Designing a minibinder against a KH domain-containing protein

The binder covers a patch near the N-terminus of its target, a KH domain-containing protein from unclassified Candidatus Micrarchaeota. The patch consists of a helix face and neighbouring loops, and it mixes hydrophobic side chains with polar and charged ones.

Target sequence, possibly one domain of the protein: MKLSMQEIGLLNLLESATGAQGRDAVAVGEKLVFVVNEGQLGRAIGKGGEGLRRLEARVGKQVEVVEYAEGAEKFARNLFAPVNAENVEVKNGTAFVRFKGEDKGRAIGRGGEKAERARALLERFHGLKLKIL

Starting binder, 77 residues: NNPNSEPITEAQLEEILDELLRMLAKLEELRKSGASEEEVQKQVEPILKKLREVMEKYGDSPDVQQMVIYFGRRALQ

Predicted starting complex, target first:
Amino acid sequence: MKLSMQEIGLLNLLESATGAQGRDAVAVGEKLVFVVNEGQLGRAIGKGGEGLRRLEARVGKQVEVVEYAEGAEKFARNLFAPVNAENVEVKNGTAFVRFKGEDKGRAIGRGGEKAERARALLERFHGLKLKIL
Amino acid sequence: NNPNSEPITEAQLEEILDELLRMLAKLEELRKSGASEEEVQKQVEPILKKLREVMEKYGDSPDVQQMVIYFGRRALQ
């Protein structure tokens, strides 16, 4: 992984503002997405979302936080939290993520934003394409 | 402010950053493999030594200060 001084500054800012340890900060669309270490998601969000609000104030743009996982399937599930996938399968360079019909809209997000985020991050961390079922 | 501190060039900063990233990657692989605390500490010490040297030489640079904070936190995790 190549790490720039800009990213180092952002990860230091994440930890100073929230106490959470992160491993990456990635621009996706108009938002900045922090990828925090496993177990750090609650600390990053904070009580009532206060951590997110502090991050957004300091960064000056919309911020989202996702939890890292070593395994591609678990990472894919994390990217869609709090929506639960029925099944995740990695096959032939693609992550197939299945949702109940009633959950699929929430998983894709308004304008497909959540799916776009998941696609970008799966490519970045695991070199995988995404297919939502 | 350290009166012995020197300005850092972009090339020097990148060289130091690359060296620290290689050292941290080695430490992170060791931690991931479940190595003993003693083995981990042997890889932490050279990172901390490098950070002290860099801070002494270039510590007035804001980029160096950010770099030292980041790598210090990761080495002591």

The binder meets this surface with its first and third helices and its C-terminal tail. Every structure and verdict here comes from computation, and no affinity has been measured. Each variant is built on the baseline, the best design up to that point, and is compared with it.

1. The change Y70→F removes the hydroxyl from a tyrosine in the binder's third helix, whose ring lies against target L3, I8 and L11. This is predicted to be advantageous. Phenylalanine keeps those contacts and also touches target N12, while binder L17 comes to rest against target I8. A hydroxyl is costly to bury without a hydrogen-bond partner, so a plain ring probably suits these hydrophobic neighbours better. F70 is carried into the new baseline.

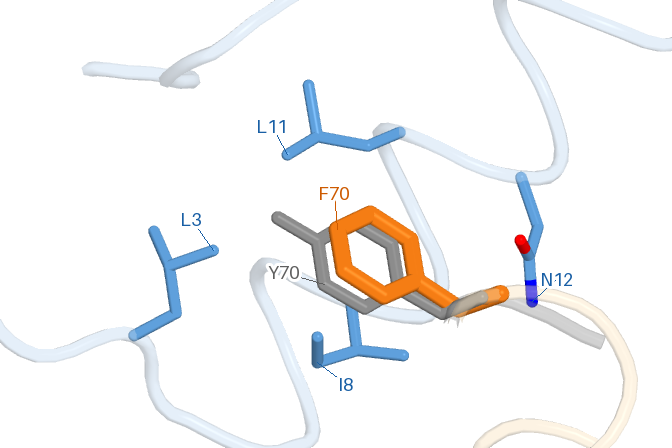
Binder Y70→F beside target L3, I8, L11 and N12, with the old side chain in gray, the new one in orange and target residues in blue. Only one of the repeated predictions is pictured each time, with dashes for its possible hydrogen bonds; the discussion ignores those that don't recur across predictions.

2. Binder D63, also in the third helix, sits against target M5, and D63→E lengthens it by one carbon while keeping its charge. The variant is predicted to bind worse. Glutamate only grazes M5, although binder F71 picks up a contact with target I8. The longer acidic side chain may settle less comfortably beside the hydrophobic methionine. The baseline keeps D63.

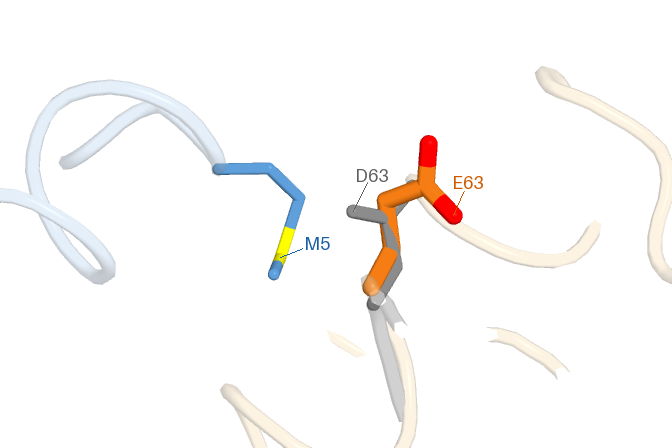
Binder D63→E next to target M5.

3. In the binder's first helix, L21→P replaces a leucine that leans on target L3. The change is predicted to be very damaging. Proline loses L3 and just brushes target M1, and binder L17 parts from target I8. A new salt bridge from binder R73 to target E15 does not compensate. Proline lacks the backbone NH that a helix uses for hydrogen bonding, so it probably distorts this helix as well as giving up the contact. L21 stays.

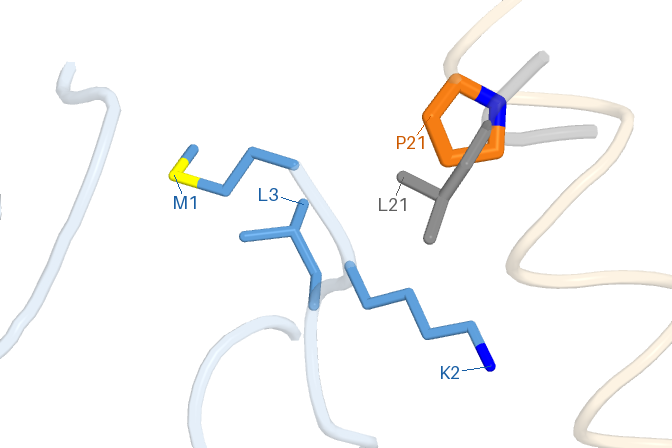
Binder L21→P with target M1, K2 and L3.

4. F70→H puts a smaller, more polar ring in place of the binder phenylalanine that contacts target L3, I8, L11 and N12. It is predicted to be severely harmful, and the complex no longer has a reliable modelled arrangement. There are therefore no new contacts to read. A plausible explanation is that histidine covers less of the hydrophobic patch and brings ring nitrogens that need polar partners. The baseline retains F70.

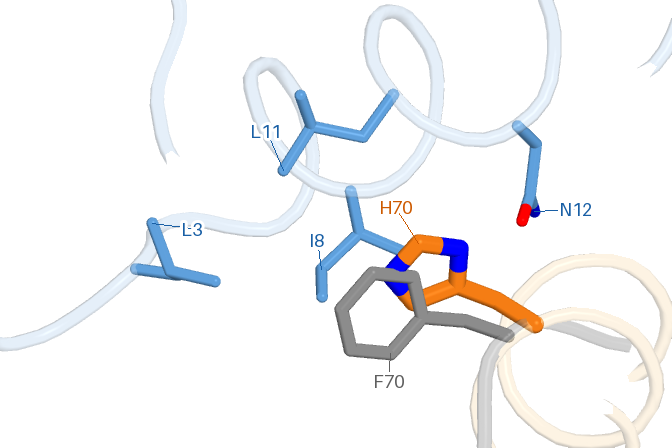
Binder F70→H, overlaid on the baseline pose, with target L3, I8, L11 and N12.

5. With F70→L, the binder's ring against target L3, I8, L11 and N12 gives way to a branched hydrophobic side chain. This variant is predicted to bind far worse, and its placement on the target is uncertain. Hydrophobicity alone seems insufficient here. Leucine is smaller than phenylalanine and has no flat face, so it may be unable to span the same target residues. The change is dropped.

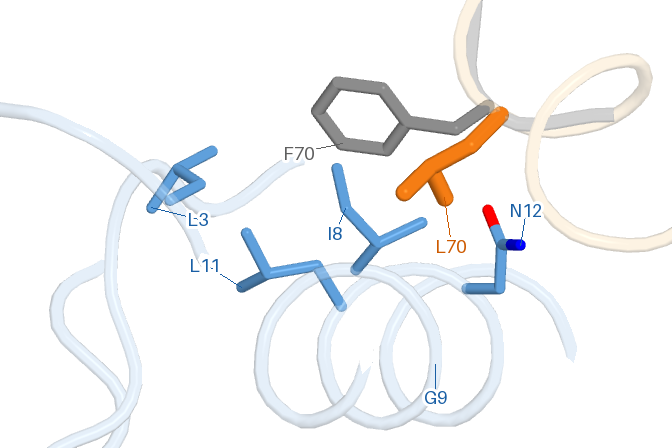
Binder F70→L, overlaid on the baseline pose, with target L3, I8, G9, L11 and N12.

6. D63→L trades the binder aspartate beside target M5 for an uncharged side chain of similar shape. The swap is predicted to be tolerated, with essentially no gain or loss. Leucine rests against M5 as aspartate does. Together with the glutamate result, this suggests that keeping contact with M5 matters more than carrying a negative charge, and that extra hydrophobicity adds little. D63 remains in the baseline.

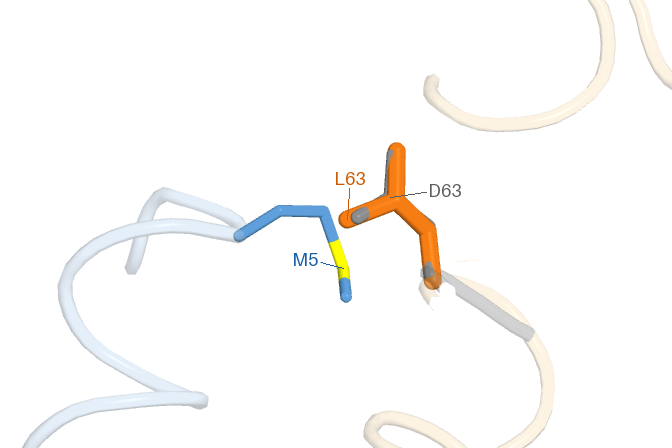
Binder D63→L next to target M5.

7. R74→D reverses a charge in the binder's third helix. In the baseline, this arginine forms a salt bridge with target E15, lies against target Q21 and hydrogen-bonds to the backbone of target G22. The reversal is predicted to be highly damaging, and no dependable binding geometry emerges. Aspartate is probably too short to reach the target loop, and it would present a negative charge to the negative E15. R74 is kept.

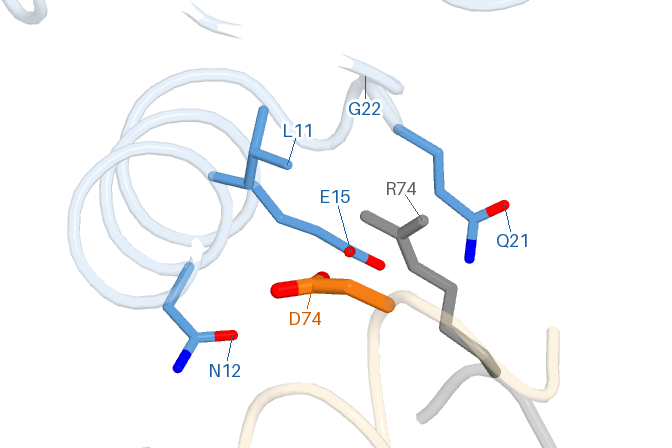
Binder R74→D, overlaid on the baseline pose, with target L11, N12, E15, Q21 and G22.

8. Binder L17, in the first helix, nestles against target M5 and I8, and L17→M makes it longer and unbranched. The result is predicted to bind much worse. Methionine still touches both target residues, but binder M67 loses its contact with M5. The new side chain may disturb the fit of its neighbours around M5, though the contacts alone hardly explain so large a drop. The baseline keeps leucine.

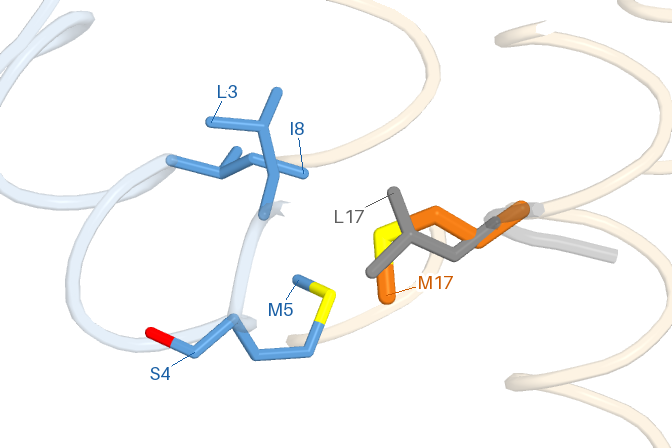
Binder L17→M among target L3, S4, M5 and I8.

9. At the binder's C-terminus, Q77→Y replaces a glutamine that hydrogen-bonds to target Q21. This is predicted to be harmful. The tyrosine makes no lasting contact with the target. The likely cost is the lost hydrogen bond, which a flexible amide can form more readily than a bulky, rigid ring can. Q77 stays in place.

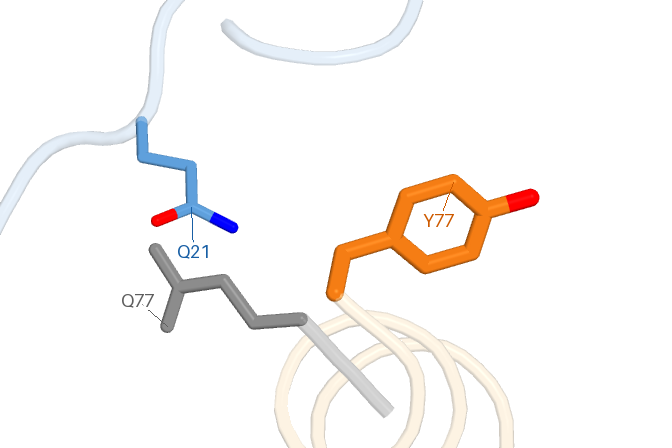
Binder Q77→Y near target Q21.

10. Q66→H alters a residue in the binder's third helix that hydrogen-bonds to target N12 through both its backbone and its side chain. The variant is predicted to bind worse. The backbone bond survives, but the side-chain bond disappears. Histidine can donate and accept hydrogen bonds, yet its ring apparently cannot place those groups where the glutamine amide puts them. The baseline holds on to Q66.

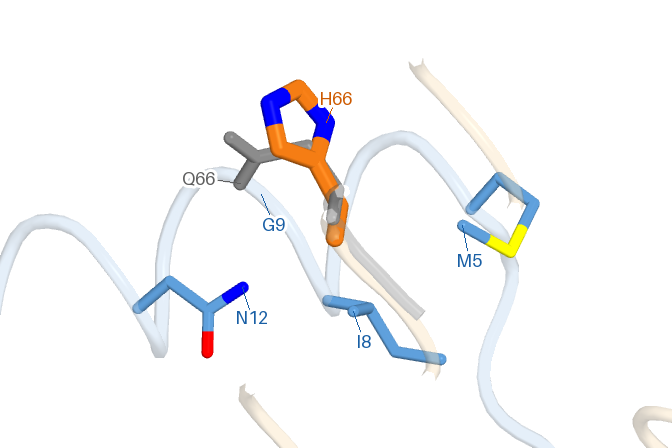
Binder Q66→H with target M5, I8, G9 and N12.

11. R74→W introduces a large aromatic side chain where the binder arginine pairs with target E15 and reaches target Q21 and the G22 backbone. The change is predicted to be very harmful, leaving the binder without a well-defined position on the target. Tryptophan brings no opposing charge, yet it fares badly, as aspartate does. The common factor is probably the loss of arginine's positive charge and long hydrogen-bonding reach. R74 is retained.

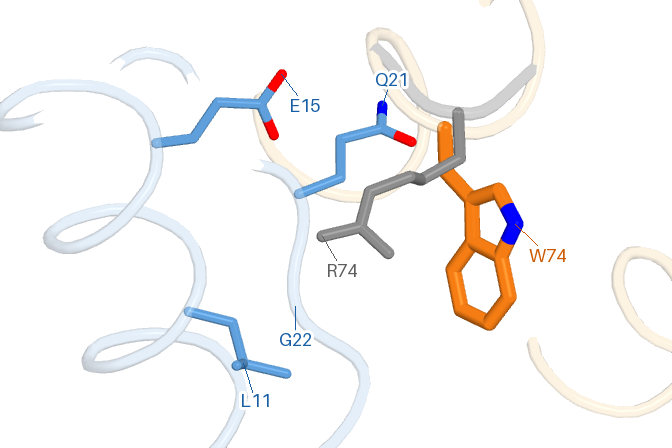
Binder R74→W, overlaid on the baseline pose, with target L11, E15, Q21 and G22.

12. L21→Q exchanges the first-helix binder leucine that touches target L3 for a polar amide. It is predicted to be helpful. Glutamine keeps the contact with L3, adds one with target K2 and forms a hydrogen bond to the L3 backbone. Loops often leave backbone groups available for pairing, and glutamine seems to exploit this while remaining compatible with a helix, unlike proline. The baseline now carries L21→Q + Y70→F.

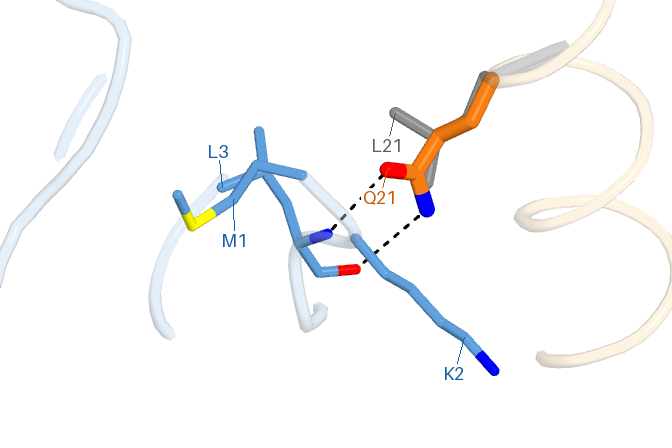
Binder L21→Q with target M1, K2 and L3.

13. Q66→R places a long, positive side chain where the binder glutamine makes backbone and side-chain hydrogen bonds to target N12. This is predicted to be strongly damaging. As with histidine, only the backbone bond remains, and a salt bridge gained between binder R73 and target E15 does not make up for it. Both results suggest that the amide pairing with N12 matters, although the contacts do not show why arginine costs so much. The change is not kept.

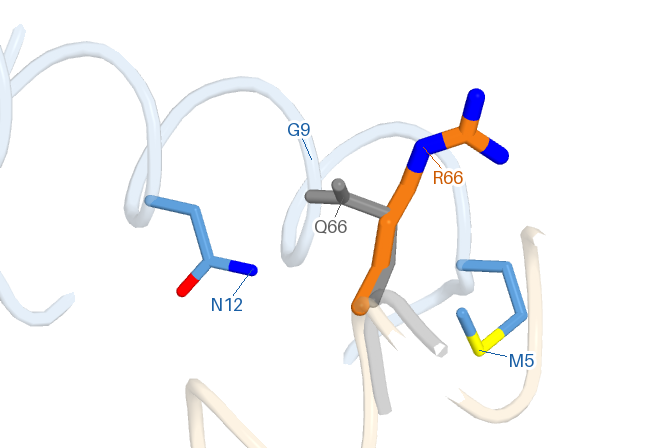
Binder Q66→R with target M5, G9 and N12.

14. In the present baseline, binder F70 rests on target L3, I8 and L11, and F70→I substitutes a side chain that branches close to the backbone. The variant is predicted to bind far worse, with no trustworthy model of how it docks. Like leucine, isoleucine is hydrophobic but presumably lacks the reach and flat surface of the ring. F70 stays.

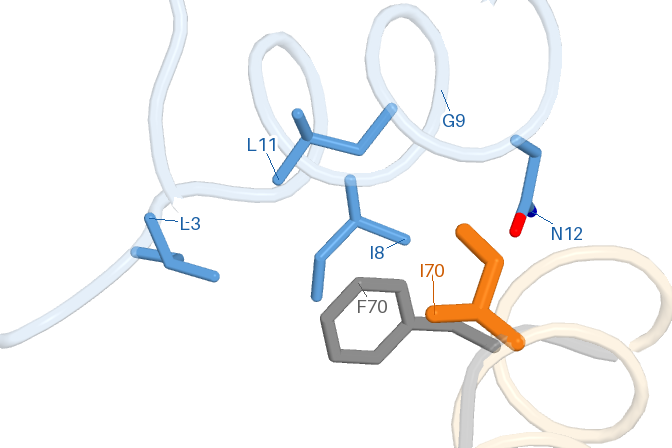
Binder F70→I, overlaid on the baseline pose, with target L3, I8, G9, L11 and N12.

15. The change Q21→R acts on the binder glutamine that contacts target K2 and L3 and hydrogen-bonds to the L3 backbone. It is predicted to be harmful. Arginine preserves the hydrogen bond and still touches K2, but it brings a positive charge close to that lysine. It also stops packing against L3, and binder L17 loses target I8. Repulsion and a looser fit probably both contribute. The binder keeps its Q21.

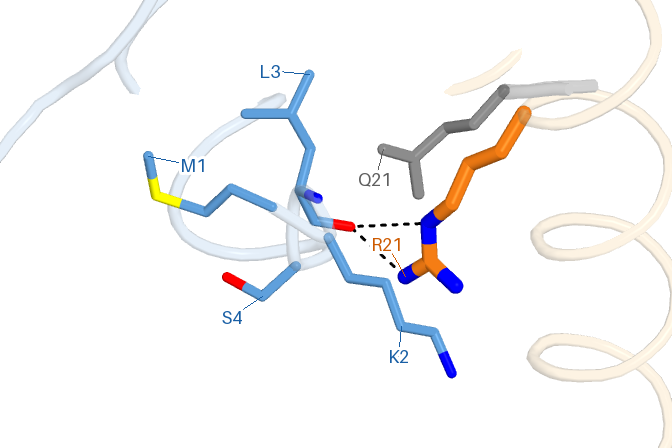
Binder Q21→R with target M1, K2, L3 and S4.

16. F70→S reduces the binder ring lying on target L3, I8 and L11 to a small polar side chain. The substitution is predicted to be severely damaging, and the modelled complex is again unreliable. Serine would probably leave the hydrophobic patch largely uncovered, consistent with the results for every smaller residue tried here. The baseline is unchanged.

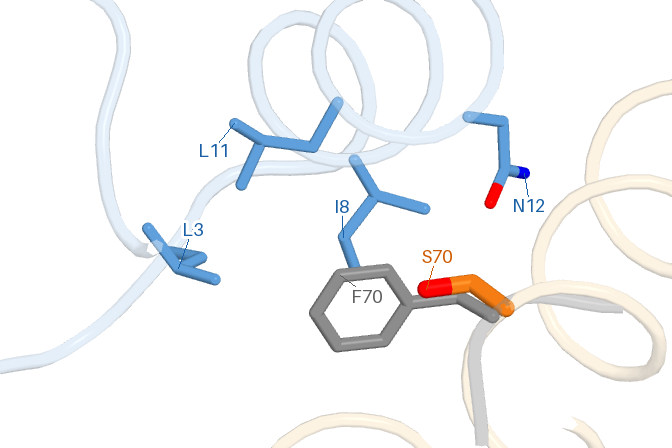
Binder F70→S, overlaid on the baseline pose, with target L3, I8, L11 and N12.

The best design overall is variant 12, which differs from the start by L21→Q + Y70→F. It is predicted to bind far better than the starting design, and its interface is modelled with confidence.

Final binder: NNPNSEPITEAQLEEILDELQRMLAKLEELRKSGASEEEVQKQVEPILKKLREVMEKYGDSPDVQQMVIFFGRRALQ

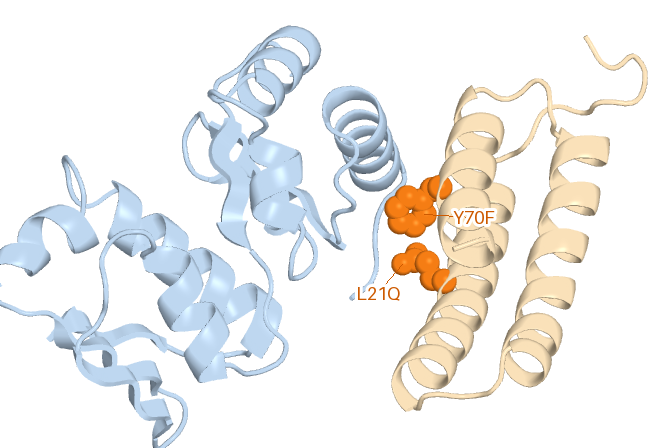
The whole final complex, with the target in pale blue, the binder in pale orange and the side chains that differ from the start as orange spheres.

Against this target, the predictions favor a hydrophobic centre bordered by well-matched polar contacts. Target L3, I8 and L11 call for a six-membered aromatic ring at binder position 70, with phenylalanine preferred to tyrosine. Binder L17 covers target S4, M5 and I8, and leucine is strongly favored over methionine there. Position 63, beside target M5, accepts aspartate or leucine but does less well with glutamate.

Around that centre, the predictions favor arginine at binder position 74, to engage target E15 and the G22 backbone. They favor glutamine at binder position 66 for target N12, at 21 for the target L3 backbone and at 77 for target Q21. The final model also has salt bridges from binder E14 and D18 to target K2, and from binder K32 to target E70, though no variant tests them. The changes to avoid are smaller side chains at binder position 70, proline at 21, a positive charge next to target K2, and replacements that give up the polar contacts at 66, 74 or 77.